# Editing a nanobody against G patch domain-containing protein 11-like

The target, G patch domain-containing protein 11-like from Rhagoletis pomonella (possibly a single domain): ADERFAIGALKRCQLTCETIDVENGIKEPELSWFWPERESNLSEEANEAPEDIAIADDISDEEEFTPIEKLEMLTSYLRTSYKFCFWCGVHYKDQEDMSTNCPGEARDDH

The starting binder, a nanobody: QVQLQESGGGLVQAGGSLRLSCAASGSSLRYSAMGWYRQAPGKEREFVAAIRAFGPTEYADSVKGRFTISRDNAKNTVYLQMNSLKPEDTAVYYCAVGRLSLDNVEYWGQGTQVTVSS

Predicted structure:
Amino acid sequence: ADERFAIGALKRCQLTCETIDVENGIKEPELSWFWPERESNLSEEANEAPEDIAIADDISDEEEFTPIEKLEMLTSYLRTSYKFCFWCGVHYKDQEDMSTNCPGEARDDH
Amino acid sequence: QVQLQESGGGLVQAGGSLRLSCAASGSSLRYSAMGWYRQAPGKEREFVAAIRAFGPTEYADSVKGRFTISRDNAKNTVYLQMNSLKPEDTAVYYCAVGRLSLDNVEYWGQGTQVTVSS
């Protein structure tokens, strides 16, 4: 339940992050998954059609974050970099404004 | 495996300042949570301060306004600036590293002694 919610929220947060990053002159994401995956022709990662267990043997990425972890990192990045709360949908004026008027950092605070 | 080396501890008079450093080796901690705990004689280890990947910080109530945590990702190092020190700040200070928060500390440093005389 929480993981499924996090996957959906992450996709929306990635879009928001890309929008704000680009508006602020950022040319590429801090990590590739900070922005939505491009709708390029090949979505080779993941669960392709035939189930092939070899995925575990082919993991060469050094740091895999779960969707919940990714969402936590991304929402924290937006708060720190832009004083933006993804859950509120609000750009706060500064840290004091956000501390005063945002209910908290986590989804459950909202 | 990550190894943590603290430095900067020592003896200081009340009202004074110290700056602790904790350098990590063995892997990059750019996205890790880093922070400090302390343990006074006869007491349980207690949280002091944490800093997460993109800058959110947290402090124990007893040190707010006096201590400042910061990090330098290029040096893989976390710092604790301790001002207005009090005798009750006397403790062994431990560097801590966790995956995204310090809820589950993955690595501990060896500790550095801070002694505040009155």

All structures and binding effects here are computed, and none is measured. Residues are numbered sequentially along each chain, not by an antibody scheme.

The target site combines helical residues (Phe34, Glu69, Glu72, Met73, Ser76, Tyr77, Thr80) with glutamate-rich loops. In the binder's CDR1, Tyr31 hydrogen-bonds to target Glu30 and rests against Leu31, Phe65 and Met73. In CDR2, Arg52 forms salt bridges with target Glu72 and Glu105, while Phe54 lies against target Glu30, Phe34, Met73 and Tyr77 and makes a backbone hydrogen bond to Thr80. In CDR3, Arg99 pairs with target Glu69 and hydrogen-bonds to the Glu64 backbone, and Leu100 contacts target Glu69 and Met73.

Each design is built on and compared with the baseline, the best design so far.

## R52K + F54I + R99M

If these edits go ahead, the baseline is predicted to remain by far the better binder. No reliable pose emerges. Both salt-bridging arginines and the Phe54 ring change together, so the loss cannot be assigned to any one.

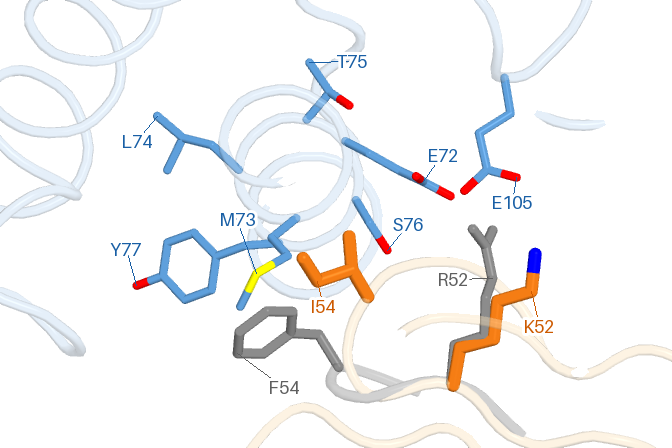
F54I and R52K overlaid on the baseline pose, with old side chains gray, new ones orange and target residues, including Glu72, Met73 and Tyr77, blue. The close-ups each come from a single predicted structure, whose polar contacts are dashed; the description keeps to bonds found in a majority of the models.

## F54L + G55H + L100Y

For this design, predicted binding strength shrinks sharply. The binder's Phe54 and Leu100 both pack against target Met73 in the baseline. Reshaping both may spoil that fit, but the new contacts are uncertain.

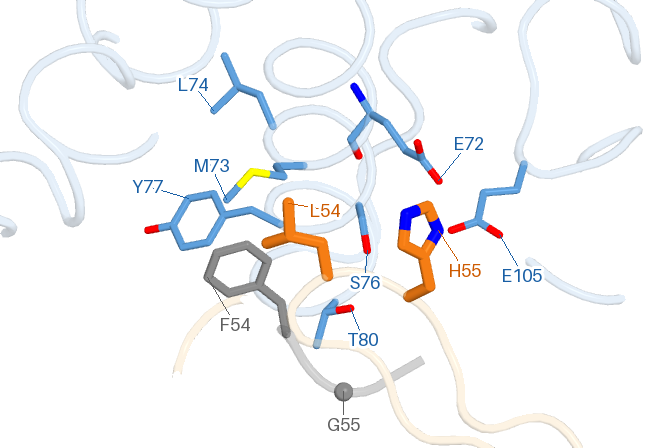
F54L and G55H on the baseline pose, near target Met73, Ser76 and Thr80.

## R52T + R99H

If we introduce this pair, we expect much looser binding. The binder has no dependable placement. Neither replacement offers arginine's reach or steady positive charge, which probably costs the salt bridges to target Glu69, Glu72 and Glu105.

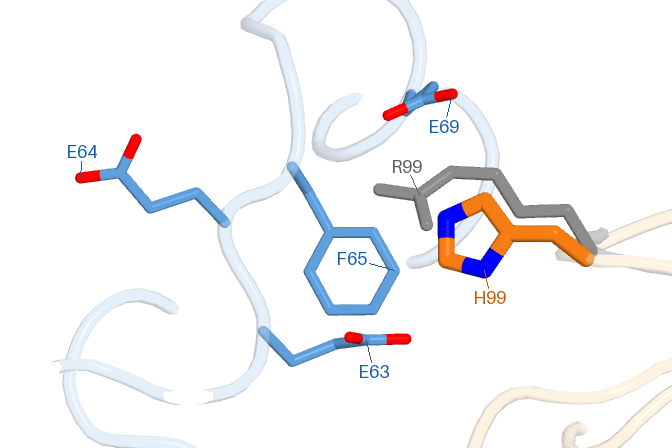
R99H on the baseline pose, near target Glu63, Glu64, Phe65 and Glu69.

## G55H

With G55H alone, the baseline is predicted to be outperformed. Binder Gly55 only grazes target Thr80, whereas histidine hydrogen-bonds to target Ser76, which binder Phe54 now also contacts. These gains apparently outweigh the lost salt bridge from binder Arg52 to target Glu105. G55H is carried forward.

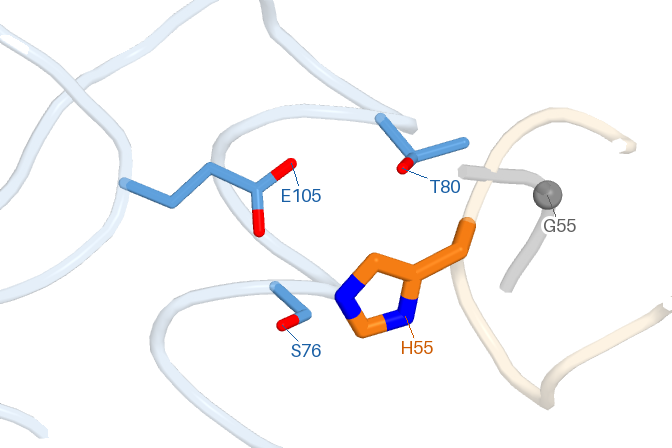
G55H with target Ser76, Thr80 and Glu105.

## F54Q + P56Y + R99N

Modelled binding strength falls steeply for this design, which has no credible pose. The binder gives up an aromatic ring and its charge pair with target Glu69, while tyrosine adds bulk where Pro56 skims target Thr80. Any of these could contribute.

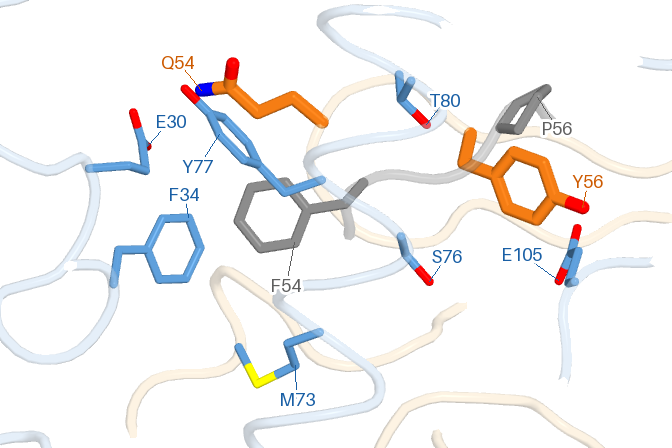
F54Q and P56Y on the baseline pose, near target Phe34, Tyr77 and Thr80.

## F54L + R99Y

Introducing these edits gives much looser predicted binding, with the placement unresolved. Leucine keeps binder position 54 hydrophobic but lacks a flat ring, and tyrosine cannot replace the salt bridge to target Glu69.

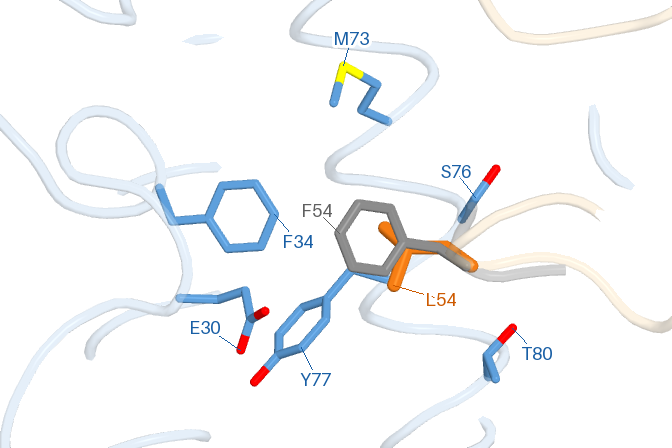
F54L on the baseline pose, near target Phe34, Met73 and Tyr77.

## R52S + H55L + L100F

If these edits go ahead, the baseline is expected to stay the better binder. Ser52 loses the salt bridge to target Glu72, Leu55 trades the hydrogen bond to target Ser76 for packing against Tyr77 and Thr80, and Phe100 extends onto target Phe65 and Glu72.

The pose also shifts. Binder Phe54 loses its contacts with target Glu30 and Ser76 and its bond to Thr80, and binder Asp103 approaches the like-charged target Glu105. The added packing seems too little compensation.

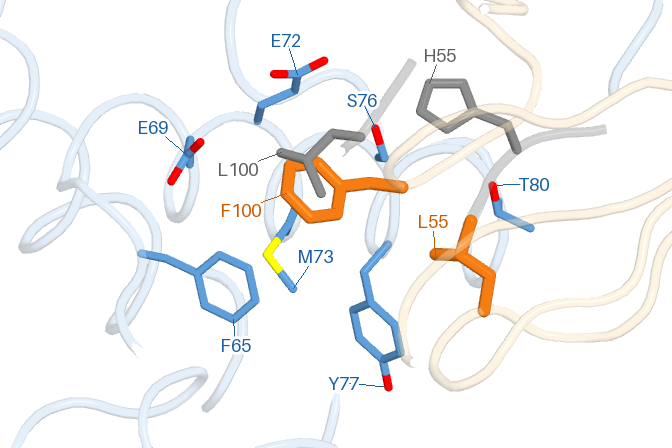
L100F and H55L with target Phe65, Glu72, Tyr77 and Thr80.

## L100N

For the L100N design, computed binding strength shrinks. Asparagine keeps leucine's contacts with target Glu69 and Met73 and adds a hydrogen bond to Glu72. Binder His55 also bonds to target Glu72 and packs against Ser76, but binder Tyr31 loses touch with target Met73. The new bonds may not repay the lost hydrophobic contact.

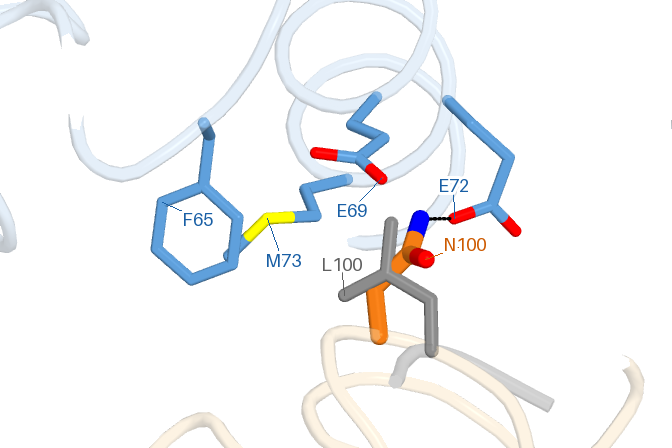
L100N with target Phe65, Glu69, Glu72 and Met73.

## S32N + L100N + E106R

If we introduce these three, we see tighter predicted binding. The contact changes of L100N recur, and binder Phe54 additionally reaches target Leu31. Asn32 brushes target Phe65, where serine had no lasting contact, and binder position 106 makes none before or after.

Since L100N alone is unfavorable, S32N, E106R or both must tip the balance. Replacing a negative charge with a positive one may suit this acidic target even at a distance. All three edits join the baseline.

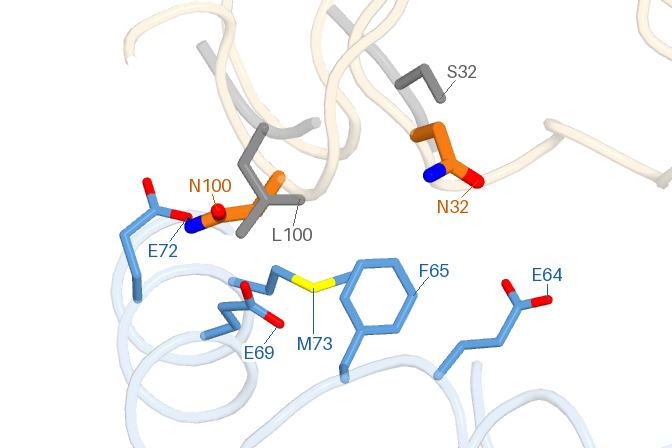
L100N and S32N with target Phe65, Glu69, Glu72 and Met73.

## G26K + S28N

With this pair, the baseline is outperformed in predicted binding. Neither CDR1 position holds a contact with the target before or after, so contacts do not explain the gain. Added positive charge or an altered loop shape might. Both edits are kept.

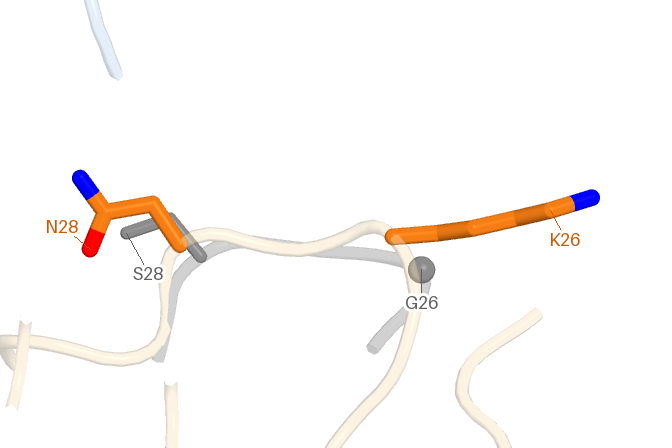
S28N and G26K, with no target residue near enough to draw.

## R30Y

For R30Y, predicted binding strength drops greatly, and no trustworthy pose remains. Binder Arg30 makes only glancing contact with target Glu30, too little to explain so large an effect. Its charge may matter over a longer range.

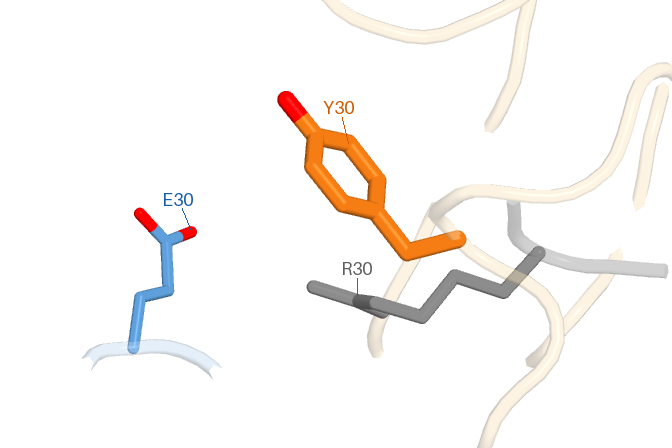
R30Y with target Glu30.

## A53Y + F54L

With these edits, we expect much looser binding. Tyr53 gains a hydrogen bond to target Glu30, and binder Tyr31 regains target Met73. Leu54, however, touches only target Ser76, Tyr77 and Thr80, giving up Glu30, Leu31, Phe34, Met73 and the backbone hydrogen bond. Leucine appears unable to span the surface that phenylalanine covers.

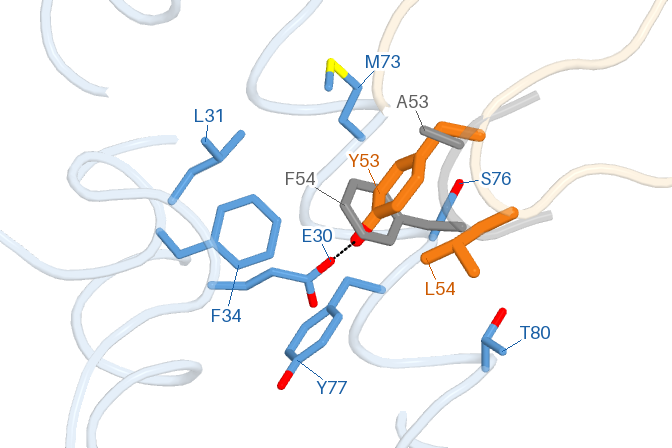
F54L and A53Y with target Glu30, Phe34, Ser76 and Tyr77.

## F54V + R99H

If this pair goes ahead, the baseline remains far better in modelled binding. The new pose is uncertain. Baseline Arg99 now bridges to both target Glu63 and Glu69, which histidine is unlikely to manage, and valine is much smaller than the ring it replaces.

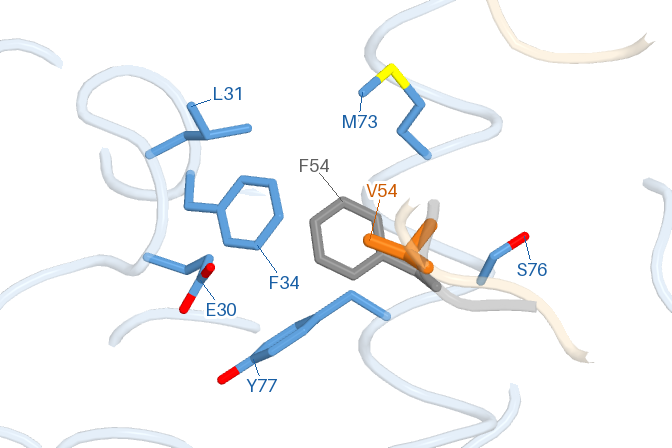
F54V on the baseline pose, near target Leu31, Phe34 and Met73.

## N100G

Computed binding strength shrinks markedly for N100G. Asparagine packs against target Glu69 and Met73 and hydrogen-bonds to Glu72, whereas glycine scarcely reaches target Phe65. Removing the side chain probably leaves a gap and may also loosen CDR3.

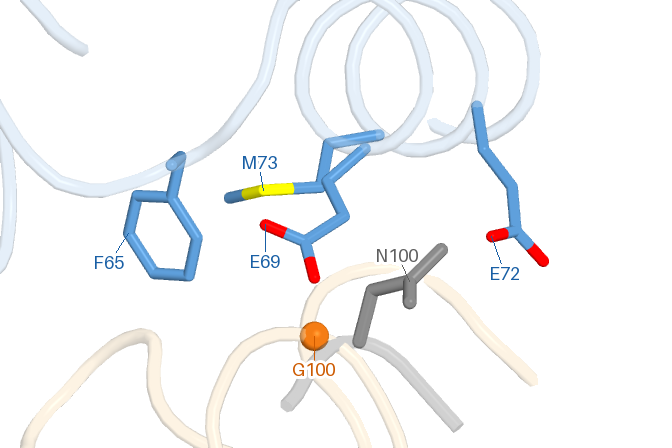
N100G with target Phe65, Glu69, Glu72 and Met73.

## N32I

If we introduce N32I, predicted binding becomes much looser, with no well-defined pose. The faint contact between binder Asn32 and target Phe65 does not account for this. Serine and asparagine are both accommodated, so a branched hydrophobic side chain may disturb the loop.

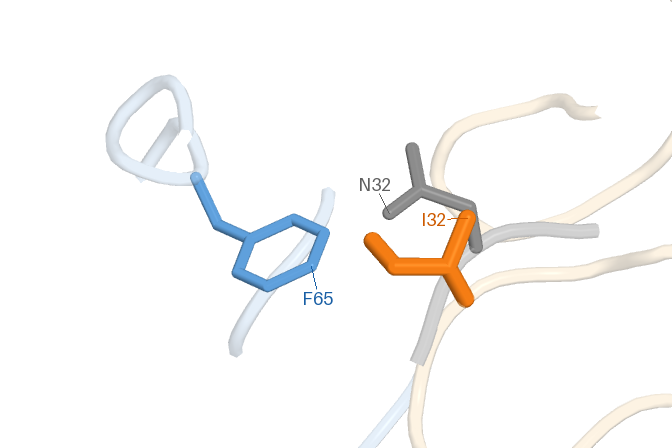
N32I with target Phe65.

## F54L

Against F54L alone, the baseline is predicted to be much the better binder. The design cannot be placed reliably. This edit isolates binder Phe54, whose ring lies against target Glu30, Leu31, Phe34, Met73, Ser76 and Tyr77. Hydrophobicity alone seems insufficient without that broad aromatic face.

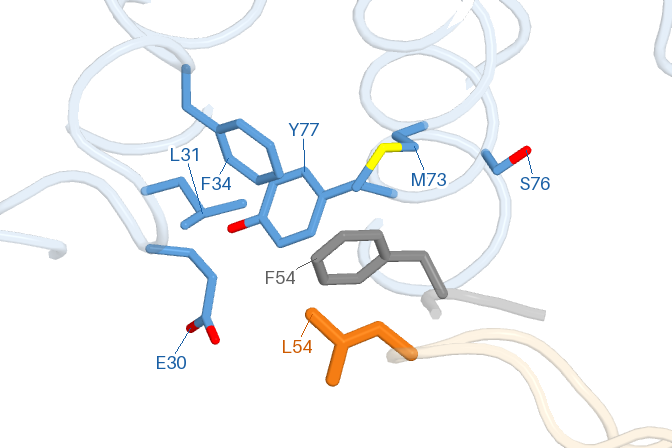
F54L on the baseline pose, near target Leu31, Phe34, Met73 and Tyr77.

## Y31G + F54A + Y107H

For this design, expected binding strength falls far, and the pose is unresolved. Glycine and alanine strip away the rings that cover target Leu31, Phe34 and Phe65. Binder Tyr107 only skims target Glu63, so its edit may matter less, though it is not tested separately.

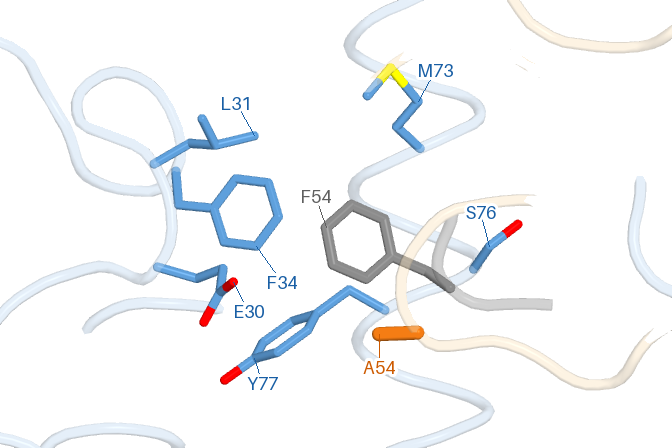
F54A on the baseline pose, near target Leu31, Phe34 and Tyr77.

## Y31F + N32Y

Introducing this pair gives much looser modelled binding and no convincing pose. Phenylalanine lacks the hydroxyl that probably bonds to target Glu30, while tyrosine may crowd binder position 32. The two effects cannot be separated.

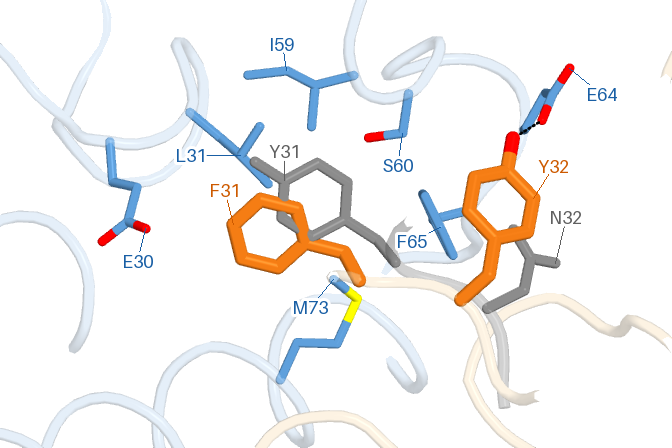
Y31F and N32Y with target Glu30, Leu31, Phe65 and Met73.

## K26G + N100L

If these reversions go ahead, the baseline is predicted to stay the better binder. Leu100 packs against target Phe65, Glu69, Glu72 and Met73, and binder Tyr31 recovers target Met73. However, binder positions 55 and 100 both lose their hydrogen bonds to target Glu72. Because leucine outperforms asparagine in an earlier background, the loss may owe something to removing Lys26 and its charge.

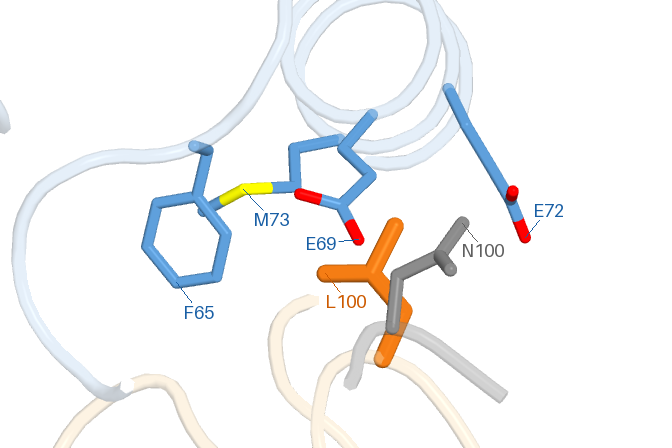
N100L with target Phe65, Glu69, Glu72 and Met73.

## G26K + S28N + S32N + G55H + L100N + E106R

The best design overall carries these six edits. It is predicted to bind far better than the start, and its interface is modelled with confidence.

Its sequence: QVQLQESGGGLVQAGGSLRLSCAASKSNLRYNAMGWYRQAPGKEREFVAAIRAFHPTEYADSVKGRFTISRDNAKNTVYLQMNSLKPEDTAVYYCAVGRNSLDNVRYWGQGTQVTVSS

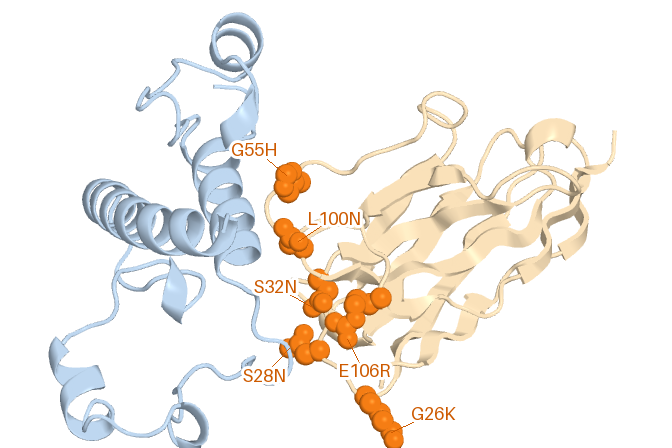
The final complex, with the target pale blue, the binder pale orange and side chains that differ from the start as orange spheres.

## What this target wants from a binder

The predictions favor an aromatic center flanked by positive charges and hydrogen-bonding groups. Binder Phe54 is the clearest requirement, spanning the target patch around Phe34, Met73 and Tyr77. Binder Tyr31 adds packing and a hydrogen bond to target Glu30. Binder Arg52 pairs with target Glu72, and binder Arg99 with target Glu63 and Glu69. These three look worth keeping, although each is only ever edited alongside other positions.

At binder position 55, the predictions favor histidine, which bonds to target Ser76 and Glu72. Position 100 needs a side chain that packs against target Glu69 and Met73. Asparagine serves in the best design, but is not shown to beat leucine by itself. At the binder's periphery, a small polar residue at 32 and positive charges at 26, 30 and 106 accompany the best predicted binding, though the role of charge is an inference.

The predictions argue against replacing the binder's Phe54 ring, removing its arginines near the site, putting bulky hydrophobic residues at 32 or cutting position 100 down to glycine.